Side-chain swaps in a minibinder against histidine triad nucleotide-binding protein 1

The target is histidine triad nucleotide-binding protein 1 from Caenorhabditis elegans.

Target sequence: MSEVDKAHLAAINKDVQANDTLFGKIIRKEIPAKIIFEDDEALAFHDVSPQAPIHFLVIPKRRIDMLENAVDSDAALIGKLMVTASKVAKQLGMANGYRVVVNNGKDGAQSVFHLHLHVLGGRQLQWPPG

Starting minibinder: SNMSPEAKRKLNEELEELIKQVRYKILELKLDRKQLRKMRAKLKPNSALSKKLKREIKEINKKIAKLRKKIKIIKRMKQ

All structures and binding outcomes here are computed estimates of the interface, untested by experiment.

The first mutant, K70H, improves predicted binding and becomes the working design. In the binder's second helix, Lys70 hydrogen-bonds to target His8 and rests against Ile12. Histidine keeps the Ile12 contact but bonds to target Asp15 instead, suggesting that a compact polar ring suits this spot between a hydrophobic and an acidic residue.

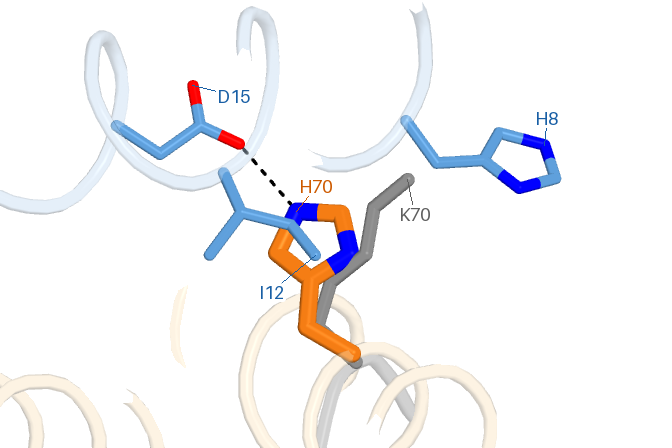
K70H, with the old side chain gray, the new one orange, and target His8, Ile12 and Asp15 blue. Throughout, dashed lines are the polar contacts of just the one model drawn; the discussion ignores those that don't recur across predictions.

With Q35E and K63R, predicted binding is greatly reduced, and both are discarded. In the first helix, Glu35 turns a contact with target Ser111 into a hydrogen bond and meets Leu22. In the second, Arg63 keeps the salt bridge to target Asp20 and adds one to Asp15. A charge beside hydrophobic Leu22 may outweigh these gains, although neither swap is tested alone.

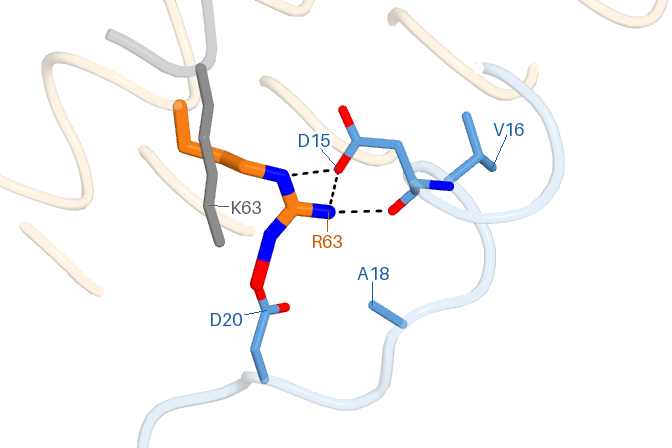
K63R beside target Asp15, Val16, Ala18 and Asp20.

Pairing L27Q with K52L slightly improves predicted binding, and both are kept. Position 27 in the first helix has no lasting target contact before or after. In the second helix, Leu52 gives up lysine's hydrogen bond to the target's Glu30 backbone and only grazes that loop. The contacts do not explain the gain.

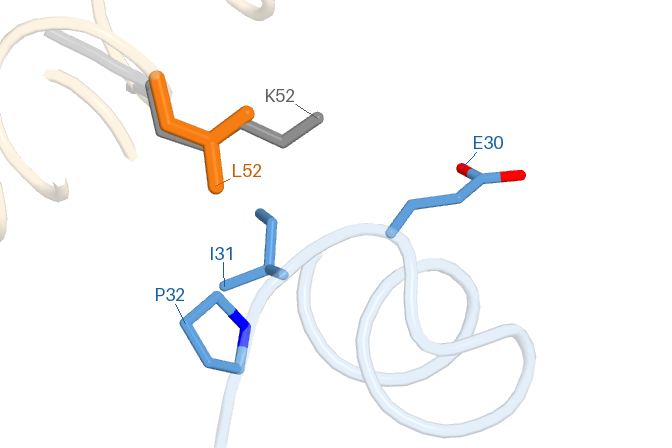
K52L beside target Glu30, Ile31 and Pro32.

Predicted binding is essentially unchanged by I73Y, so the second helix keeps Ile73. Tyrosine preserves the packing against target His8 and adds hydrogen bonds to it and to Asp5. Losses elsewhere, including binder Met77's contact with target His8, may offset these bonds.

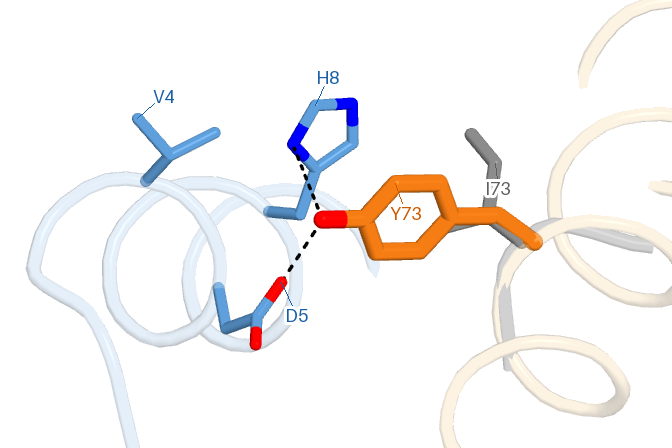
I73Y near target Val4, Asp5 and His8.

The next mutant combines E28V, L31G, Q35M and L49Y; predicted binding is improved, and all four enter the working design. In the first helix, Val28 trades a salt bridge with target Arg63 for packing against Phe113, which binder position 31 releases on becoming glycine. Met35 lies against target Leu22 and Val112, where glutamine touched Ser111. In the second helix, Tyr49 retains contact with target Pro32 and bonds to its backbone. Better matching of hydrophobic surfaces is a plausible cause, but no single swap can be credited.

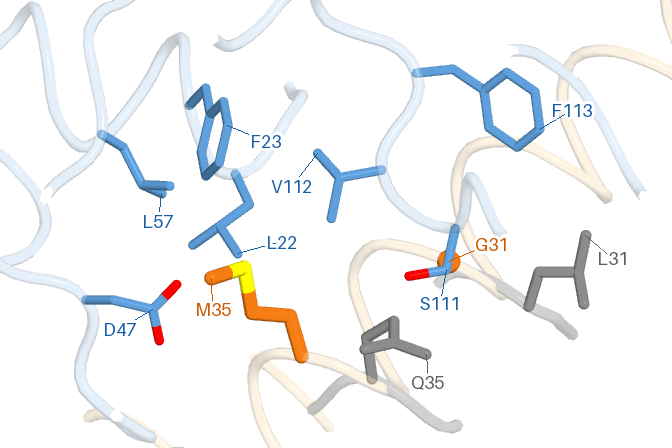
Q35M and L31G among target residues including Leu22, Ser111, Val112 and Phe113.

R40L with K62R leaves predicted binding about the same, and neither is adopted. These positions, one in each binder helix, make no stable contact with the target in either form, which probably explains their indifference.

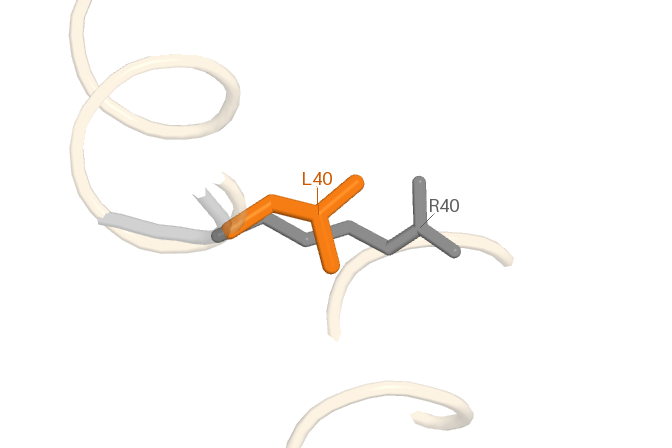
R40L, with no target residue near enough to draw.

When K25L accompanies M35A, predicted binding is sharply reduced, and the working design stands. Lys25 of the binder's first helix lies along target Val16, hydrogen-bonds to the Ala18 backbone and pairs with Asp20. Leucine can form neither polar link and only brushes target Asp15 and Val16. Binder Lys63 also loses its bridge to Asp20. Meanwhile, the short Ala35 scarcely reaches target Leu22 and Val112, so either swap could be responsible.

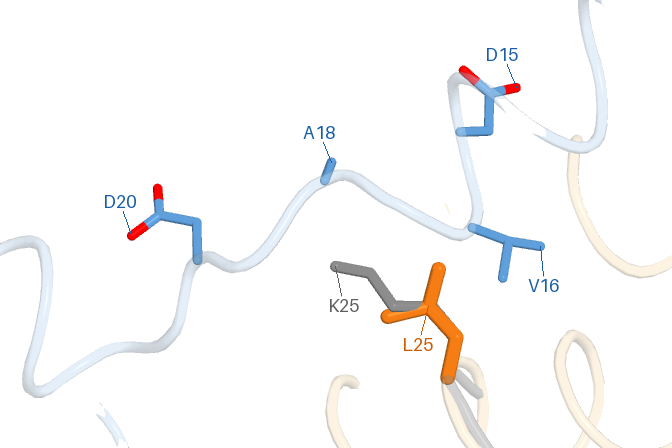
K25L facing target Asp15, Val16, Ala18 and Asp20.

A slight improvement in predicted binding follows L43A and A48P, which are carried forward. Neither position, in the binder's connecting loop and early in its second helix respectively, holds a target contact before or after. Binder Met39 gains contact with target Leu22, while binder Tyr49 loses its hydrogen bond. Proline often suits the start of a helix, so the benefit may come indirectly from the shape of the turn.

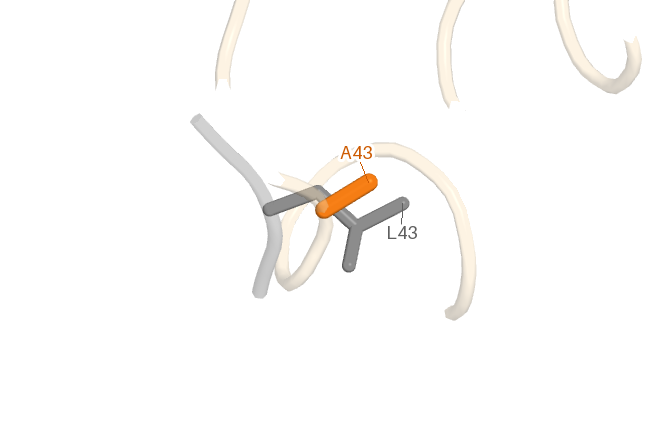
L43A, with no target residue within drawing range.

The mutant bearing Y49W and L52K shows no appreciable change in predicted binding and is set aside. Tryptophan sits against target Pro32 as tyrosine does, and Lys52 recovers the bond to the target's Glu30 backbone. Binder Met39, however, leaves target Leu22. The larger ring and restored bond appear to bring no net advantage.

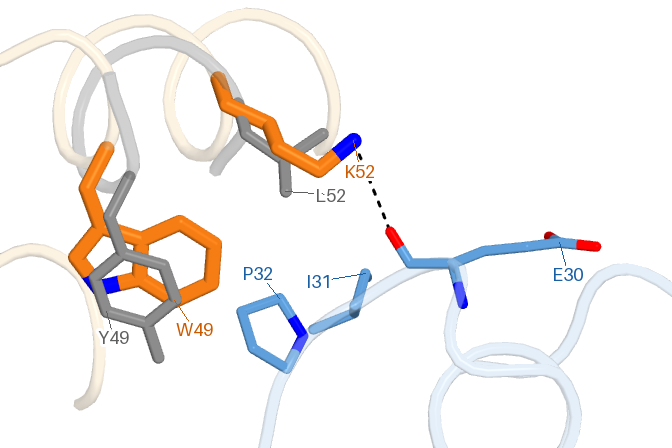
L52K and Y49W alongside target Glu30, Ile31 and Pro32.

Together, L18W, V28L, E56Q and K63V greatly reduce predicted binding and are rejected. In the first helix, Trp18 meets target Leu9 and Asn13 instead of Ile12, and Leu28 loses target Phe113. In the second, Gln56 and Val63 forfeit salt bridges to target Lys25 and Asp20, respectively. The binder also shifts on the target, perhaps because added bulk and lost charge pairing disturb its seating.

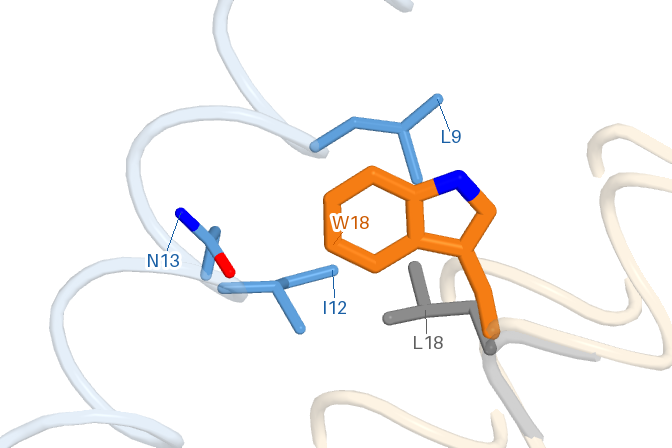
L18W near target Leu9, Ile12 and Asn13, with the old binder laid onto the new pose.

On its own, E56A leaves predicted binding effectively unchanged, and Glu56 stays. Alanine loses the salt bridge to target Lys25 and most contact with Ile31, but binder Glu59 now pairs with that lysine. A neighboring acid seems able to take over the job.

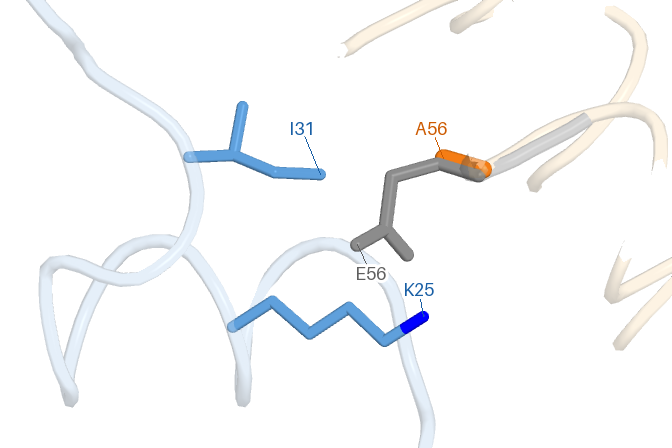
E56A opposite target Lys25 and Ile31.

Predicted binding is reduced by K25G with M35E, and the pair is dropped. Glycine removes the binder lysine's contacts with target Val16, Ala18 and Asp20, and binder Lys63 again loses its salt bridge. Glu35 still touches target Leu22 and Val112 and adds a hydrogen bond to Ser111, but may pay a price for shedding water beside nonpolar groups.

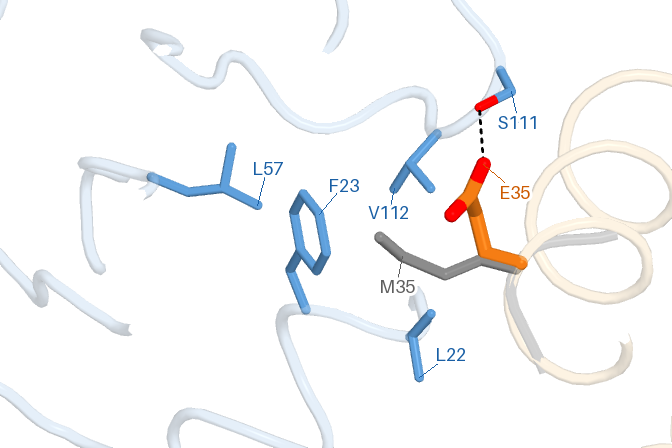
M35E among target Leu22, Phe23, Leu57, Ser111 and Val112.

The combination of K25P and L52I also reduces predicted binding and is not retained. Ile52 skims the target's Glu30 to Pro32 stretch much as leucine does. Pro25 keeps only a glancing contact with target Val16, and both binder positions 25 and 63 lose their bridges to Asp20. Proline, which can also distort a helix, is the likelier cause.

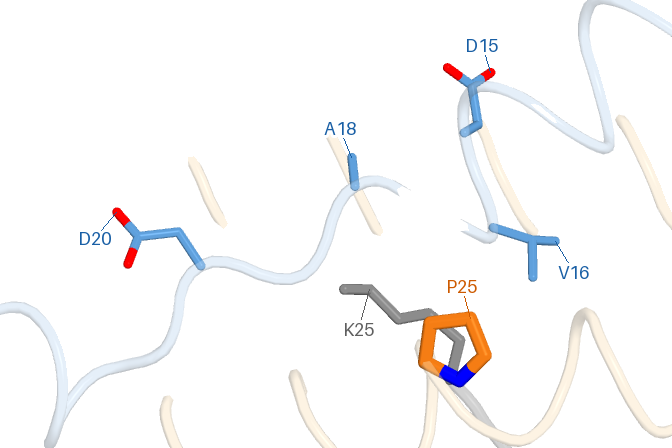
K25P next to target Asp15, Val16, Ala18 and Asp20.

After K42H, predicted binding is much the same, so the working design keeps lysine. At the end of the first helix, histidine settles against target Val48 and Ser49, which lysine hardly reaches. Closer contact with this loop appears to add little.

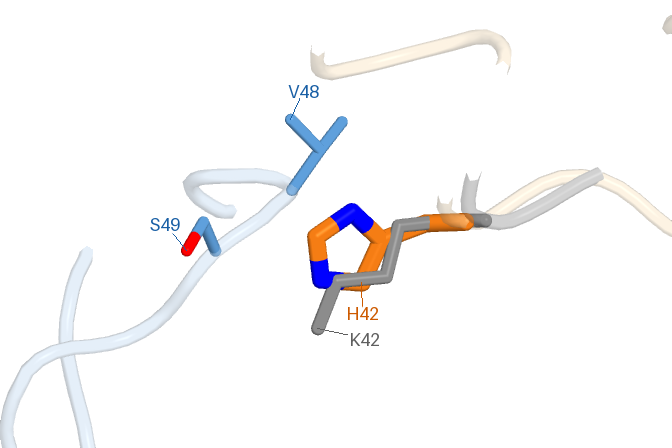
K42H beside target Val48 and Ser49.

L36V and Y49E make no real difference to predicted binding and are passed over. In the first helix, Val36 maintains the contact with target Leu22, while Glu49 rests on target Pro32 as tyrosine does. Both sites seem tolerant while that packing survives.

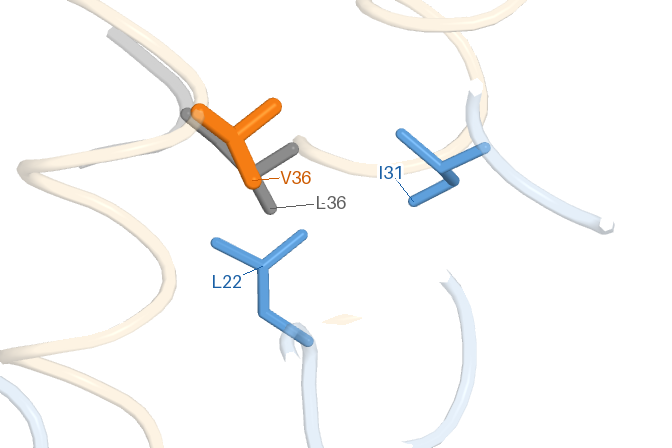
L36V near target Leu22 and Ile31.

With Y24Q, predicted binding is about unchanged, and the first helix retains Tyr24. Glutamine loses the hydrogen bond to target Asp65 and finds no regular partner, suggesting that this bond is dispensable.

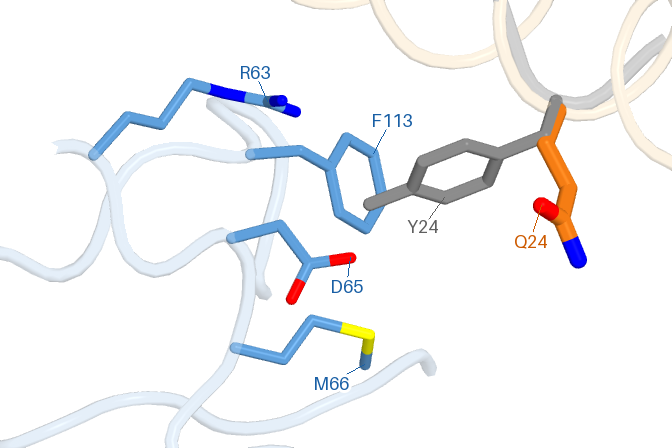
Y24Q with target Arg63, Asp65, Met66 and Phe113.

The best design is therefore the working design carrying L27Q, E28V, L31G, Q35M, L43A, A48P, L49Y, K52L and K70H. Its predicted binding is greatly improved over the start, and its interface is modelled with confidence.

Final sequence: SNMSPEAKRKLNEELEELIKQVRYKIQVLKGDRKMLRKMRAKAKPNSPYSKLLKREIKEINKKIAKLRKHIKIIKRMKQ

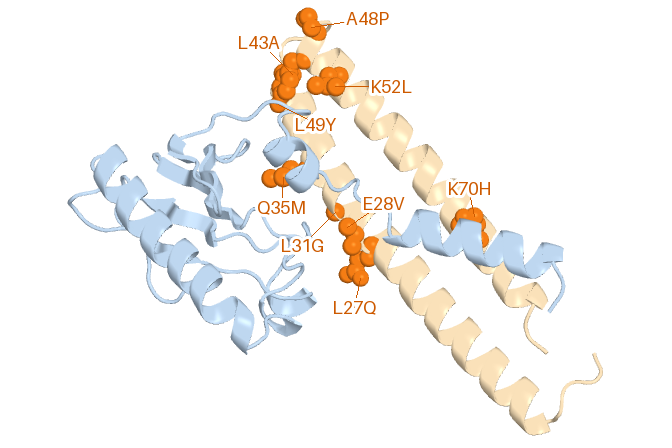
The final complex, with the target pale blue, the binder pale orange, and side chains that differ from the start as orange spheres.

For this target, the predictions favor nonpolar side chains against its hydrophobic loop residues: binder Val28 on Phe113, Met35 on Leu22 and Val112, and Leu36 and Met39 on Leu22. Binder Leu18, Ile73, Ile74 and Met77 cover the target helix around His8 and Ile12. Beside them, histidine is preferred to lysine at binder position 70, the only gain traced to a single swap. Near target Asp20, the predictions favor lysines at binder positions 25 and 63, with Lys25 supplying both a hydrocarbon stem and a charged tip.

The predictions disfavor mutants that replace binder Lys25, put glutamate or alanine at position 35, or combine extra bulk at 18 and 28 with lost salt bridges, although all these changes come in company with others. Extra hydrogen bonds alone are a poor guide: adding them at binder position 73 or removing one at 24 leaves predicted binding about where it is.